Substitutions in a nanobody against CheW

The target was the purine-binding chemotaxis protein CheW from Soehngenia longivitae: MVQVIVFSLNNKLFAIPTNKVSEITKSVASIKVPNAPYWVEGLINLRGNVVTLLNLSKILSIDDGLCYNSIIILNYEDDLLGLLVDNVEQVLDIKEERIQILKKEDNQNIMGIIDIDNNIINVLDIEKLIGQIENKA

The starting nanobody, numbered sequentially along its chain, was: QVQLAESGGGLVQPGGSLRLSCSASGGSSVILTWGWYRQAPGKQRELVASIKVIGPGETNYADSVKGRFTISRDNVEKRVYLEMNNLKPEDTAVYYCNAEDIDGEYWGQGTQVTVSS

Predicted complex (target, then binder):
């Protein structure tokens, strides 16, 4: 069994495993960081901790989000990172067999798909995604 | 708004068992924490059990119910359960479902549990 959090971004559904998820919060205004990479939305204060807020649509090179209502807080290498998304839709506990693994090709951000009630959910490889960002910074 | 509907209450003999269920409908946010509370006549409402939705389902129980009650959830169906075993007369109360999302806290109308000979 694996647990995933399902969220929306520009009417598309994505999921990430929850093992790296610390919490989910409402969007708050971020403080802009001069000269930061374009995919950095800014900094937010989470109970006294400074958290870098990332714009996931820009990281994925897809159309901009619609409402940006939610932030998914990740634990990554002893740091907190925020992902700005439209809405968190569902938390699922699923058998790993239900994730249809995509054959390894040039799709470096998608590890698989889940089909729920004729909705395609793209499962992101969050560790690869974060590694890509760190190399570009 | 999130709306909560409880079921499963009733009359049971001491030592018996009941299973409470609660479902959530409405709302635009996902439930993050479920809880069961109870209130006996003339007493303050008290936490019975809670369970987190994200992760392995971290639980918290009142000392008076540890080992007898089990909280569980179904994230797909947006439901929470309270399995109550070895019931005692002091468990008699109205039991309330509670849910929290990122916007706030919601309550059910309550279901009566009566443990009596």

Every structure and binding effect described here, however plausible, was computed rather than measured.

We began with I102N, in the nanobody's CDR3. With this substitution, predicted binding was weaker than for the starting sequence, our baseline. I102 had rested against the target's I24, T25 and K26, whereas the variant could not be placed reliably. Short, polar asparagine probably covered that strand poorly, and isoleucine stayed.

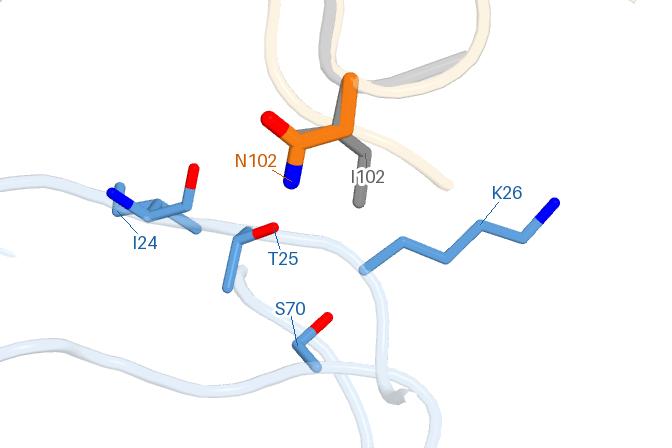
I102N beside target I24, T25, K26 and S70, with the old side chain gray, the new one orange and target residues blue. Only one of the repeated predictions is pictured each time, with dashes for its possible hydrogen bonds; some don't hold up in repeat predictions, and the text doesn't count them.

Next came I102V, whose predicted engagement was comparable to the baseline's. Valine kept the target's I24 and T25 but lost K26, while the binder's L32 settled against I24, perhaps compensating. The baseline was unchanged.

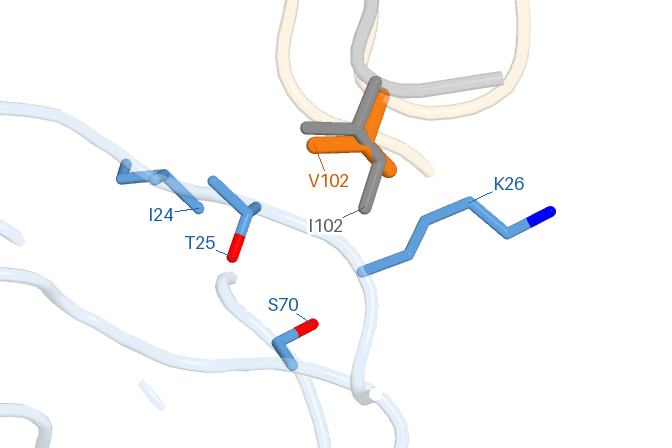
I102V beside target I24, T25, K26 and S70.

Computationally, the design carrying I102F bound less well than the baseline. No dependable arrangement replaced isoleucine's fit along the target strand. Hydrophobicity alone seemed insufficient, perhaps because the ring was too bulky, and it was dropped.

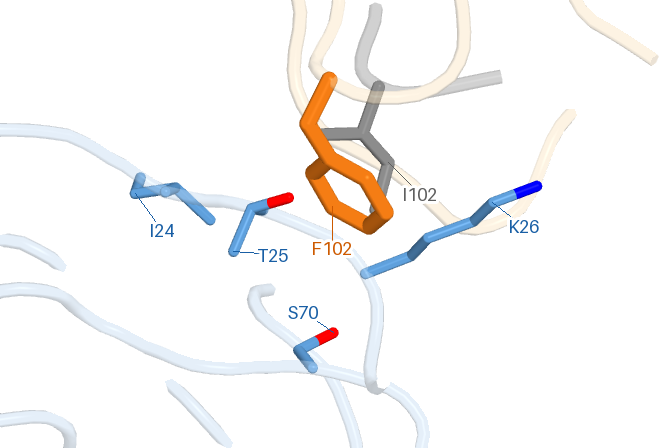
I102F beside target I24, T25, K26 and S70.

With V30P, in CDR1, predicted binding improved. Valine had touched the target's V88 and Q90; proline kept both and added E89 and V91. Its compact ring plausibly lay closer along this strand while steadying the loop. This became the baseline.

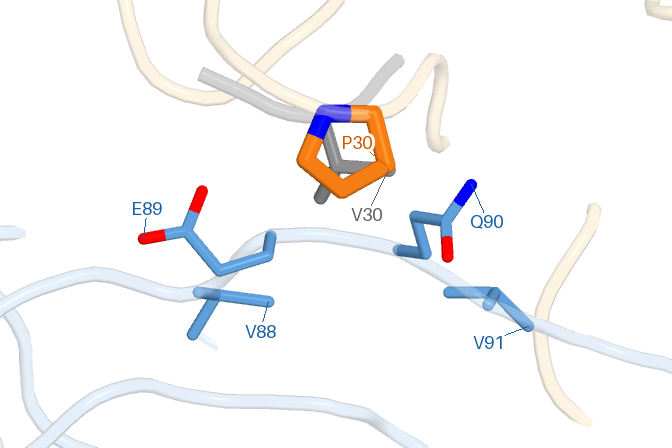
V30P beside target V88, E89, Q90 and V91.

For L32F+P56G+D101N, spanning all three CDRs, modelled engagement fell sharply. L32 had only grazed the target's I24, while F32 pressed against I24 and V88. The binder's I102 gained target S70, but its P30 lost V91. Positions 56 and 101 made no lasting contact before or after. These contacts hardly explained the drop, no single substitution could be blamed, and the combination was discarded.

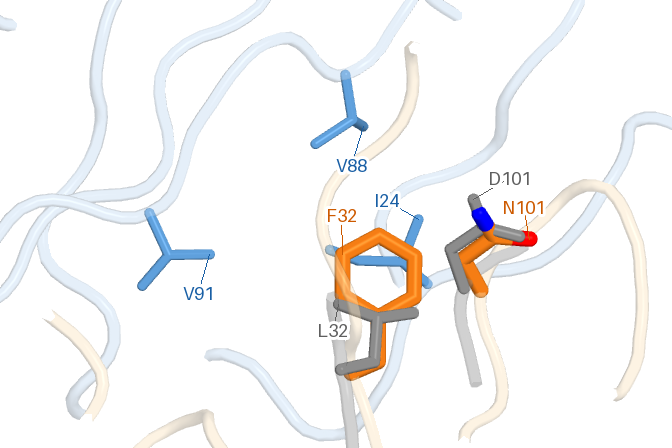
L32F and D101N, with target I24, V88 and V91.

The design carrying P30E was computed to bind far less well than the baseline. Of the target stretch from V88 to V91, glutamate retained only Q90. A flexible, negative side chain probably fitted poorly there, especially near the target's E89, so proline stayed.

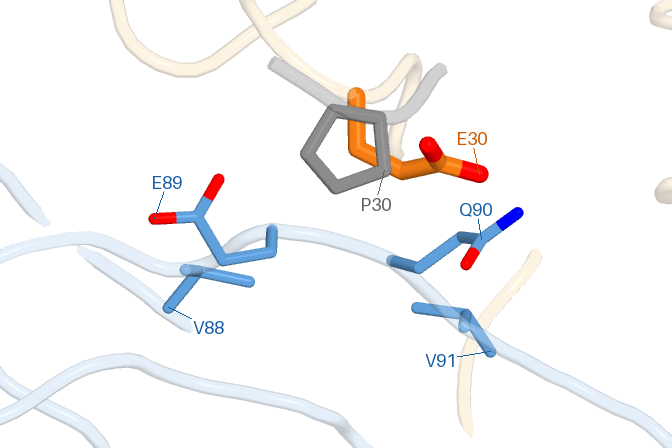
P30E beside target V88, E89, Q90 and V91.

With I54T+G55Y+I102Y, predicted binding was greatly diminished. In CDR2, I54 had leaned on the target's T18 and I24, and G55's backbone had hydrogen-bonded to Q3; in CDR3, I102 had met target T25 and K26. The variant had no convincing placement and was rejected. Lost nonpolar surface or added aromatic bulk could have been responsible.

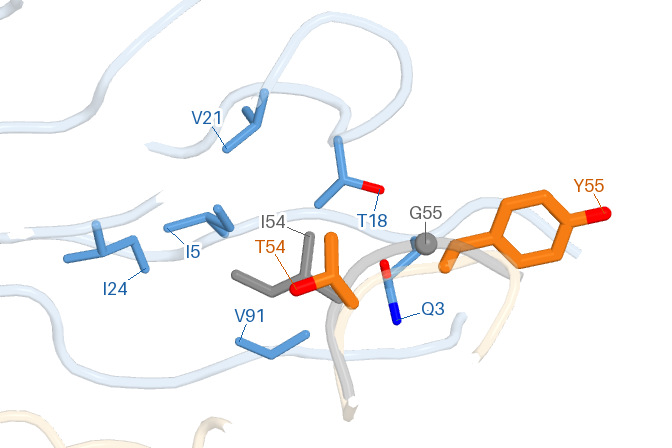
G55Y and I54T, overlaid on the earlier design's pose, with target Q3, I5, T18, V21, I24 and V91.

I102L left predicted engagement about the same. Leucine touched the target's I24 and T25 instead of T25 and K26, apparently an even trade between similar aliphatic side chains. The baseline kept isoleucine.

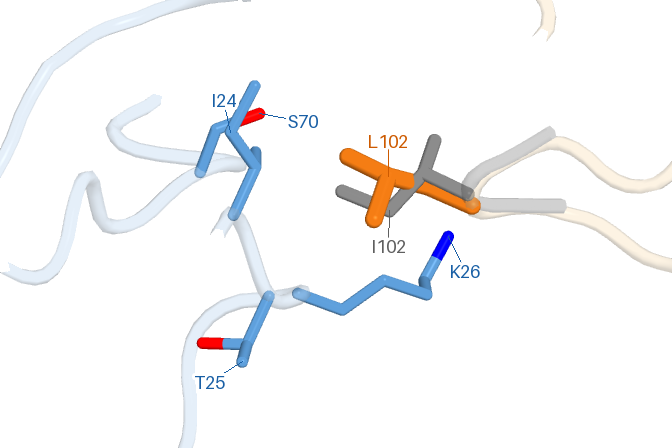
I102L beside target I24, T25, K26 and S70.

Computationally, P30N bound much more weakly than the baseline. Asparagine merely brushed the target's V88, E89 and Q90, where proline had sat snugly. The binder's V53 also lost target V91, although its I54 gained V21. Since asparagine is neutral, the trouble at position 30 seemed to go beyond charge to the loss of proline's shape. Proline remained.

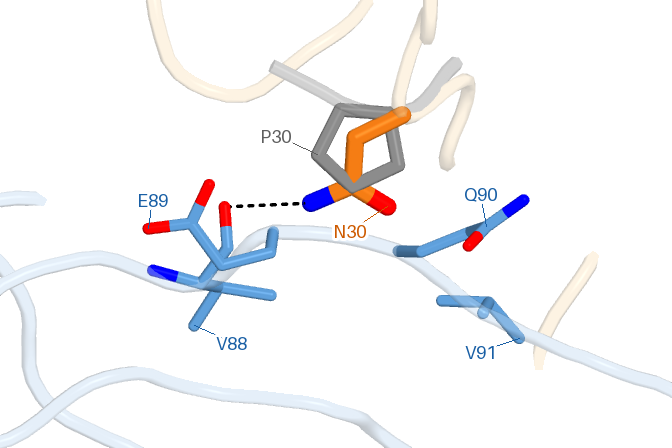
P30N beside target V88, E89, Q90 and V91.

In the presence of I54H, modelled binding dropped steeply. Isoleucine's contacts with the target's T18 and I24 gave way to an uncertain placement. A flat, polar ring was presumably a poor match for this largely nonpolar patch, and it was set aside.

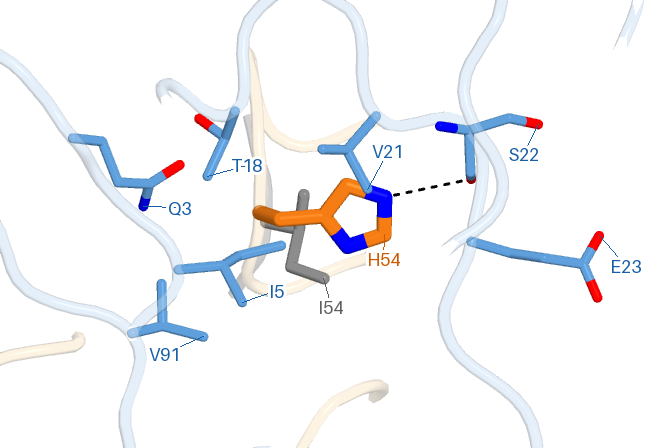
I54H among target Q3, I5, T18, V21, S22, E23 and V91.

For P30S+I102D+D103E, predicted engagement was far below the baseline's. P30 and I102 had each lain along a target strand, with D103 lightly touching target K26, but this design found no reliable position and was discarded. Putting small polar residues at both packing sites was a plausible cause, though the effects could not be separated.

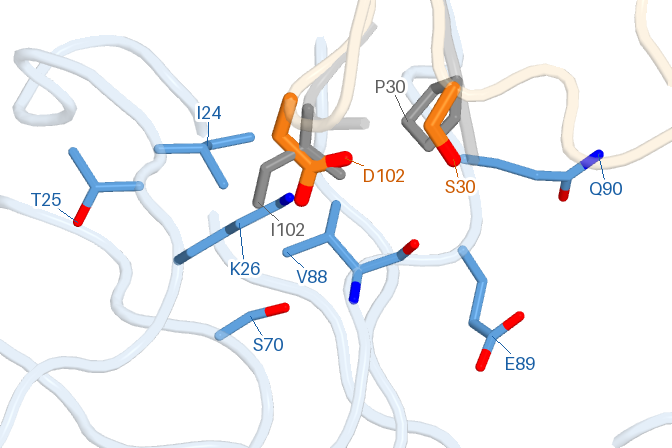
P30S and I102D, overlaid on the earlier design's pose, with target I24, T25, K26, S70, V88, E89 and Q90.

The design carrying L32F+G55R+I102Q was computed to bind better than the baseline. Where L32 had skimmed the target's I24, the larger F32 covered I24, T25 and V88. R55 preserved glycine's backbone hydrogen bond to target Q3, lay against that residue and formed a salt bridge with D93. Q102 left the target's T25 and K26 to contact N87 and hydrogen-bond with S70 and the backbone of V88.

The nanobody also shifted. Its K52 gained packing and a salt bridge with target E23, while nearing the like-charged R47. Its V53 lost target V91, and its framework N75 lost a hydrogen bond to D93. Notice that F32 had also appeared in a much poorer combination, so credit belonged to the set. All three substitutions entered the baseline.

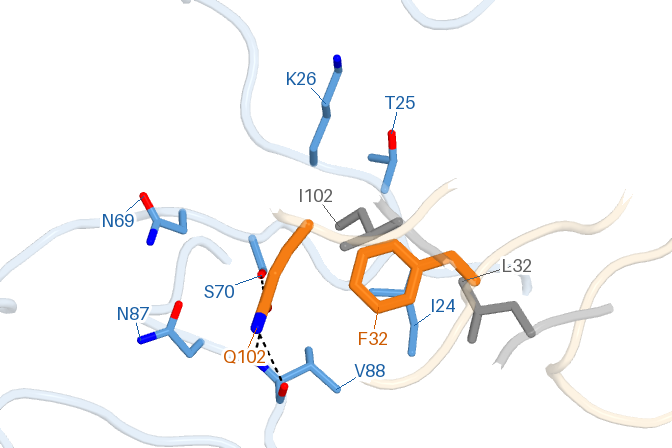
I102Q and L32F, with target I24, T25, K26, N69, S70, N87 and V88.

With F32L+I54S+Q102N, predicted binding was much weaker. In the baseline, I54 had nestled among the target's I5, T18, V21, E23 and I24, alongside F32's packing and Q102's hydrogen bonds. The variant could not be positioned with any certainty. All three side chains had shrunk, perhaps falling short of their partners, and none was kept.

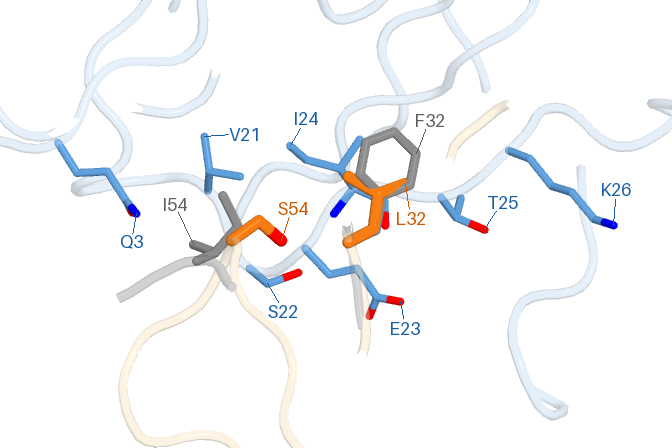
I54S and F32L, overlaid on the earlier design's pose, with target Q3 and V21 through K26.

Then came D101N alone, in CDR3, and predicted engagement improved. Both aspartate and asparagine only grazed the target's K26, but the binder's neighboring Q102 gained packing against target N69 and V88. Removing the charge may have let the loop settle differently, an indirect effect the contacts could not establish. N101 joined the baseline.

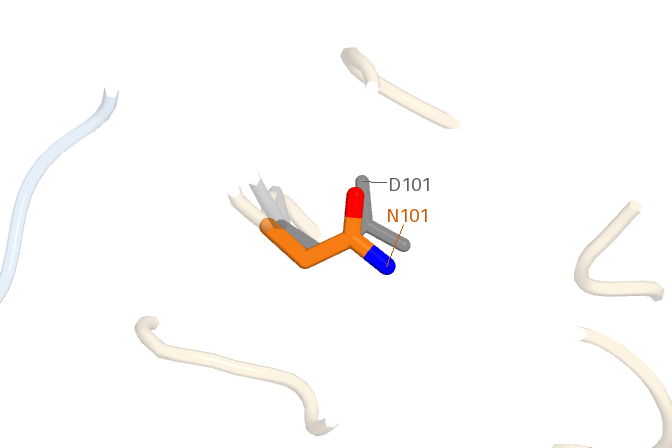
D101N, with no target residue near enough to be drawn.

Computationally, the design carrying I54L bound far less well than the baseline. Leucine kept the target's I5 and T18 and reached V91, but lost V21, E23 and I24. The binder's F32 also lost target T25 and V88, and its K52 no longer packed against E23. Because these side chains are isomers, branching probably mattered. Isoleucine stayed.

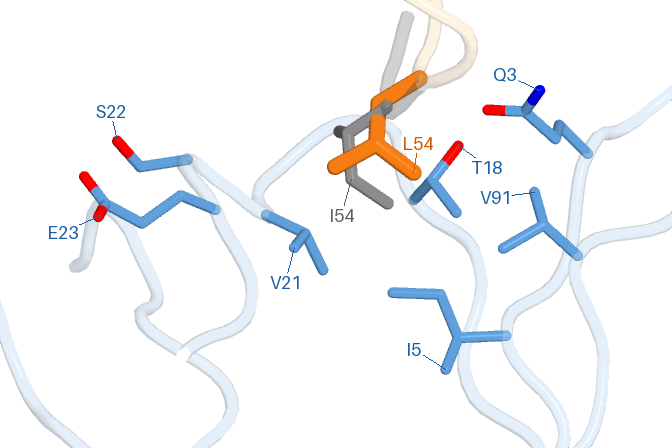
I54L among target Q3, I5, T18, V21, S22, E23 and V91.

The best design overall carried V30P+L32F+G55R+D101N+I102Q. It had a confidently modelled interface and was predicted to bind far better than the start: QVQLAESGGGLVQPGGSLRLSCSASGGSSPIFTWGWYRQAPGKQRELVASIKVIRPGETNYADSVKGRFTISRDNVEKRVYLEMNNLKPEDTAVYYCNAENQDGEYWGQGTQVTVSS

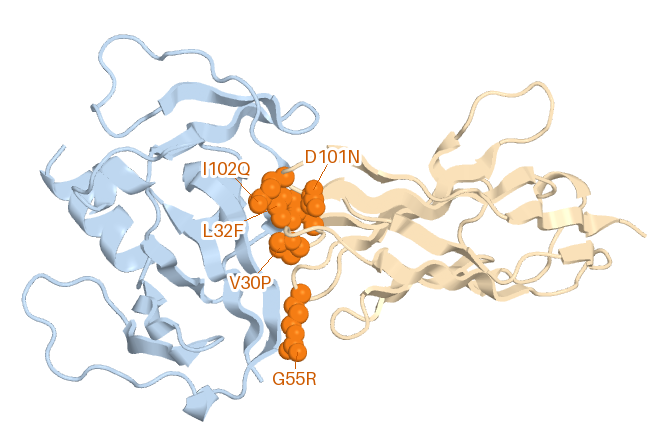
The final complex, with the target pale blue, the binder pale orange and side chains differing from the start as orange spheres.

So what did CheW want from a binder? The predictions favored closely fitted nonpolar side chains: proline at 30 along the target's V88 to Q90, and isoleucine at 54 in the patch around I5, V21 and I24. As a group, they favored phenylalanine at 32 spanning target I24 and V88, arginine at 55 pairing with D93, and glutamine at 102 hydrogen-bonding to S70, N87 and the V88 backbone. In that setting they preferred neutral asparagine at 101. The binder's K52 paired with target E23, while its backbone at 53 and 55 held Q3. The predictions argued against flexible polar residues at 30, against asparagine or phenylalanine at 102, and against replacing I54, even with leucine.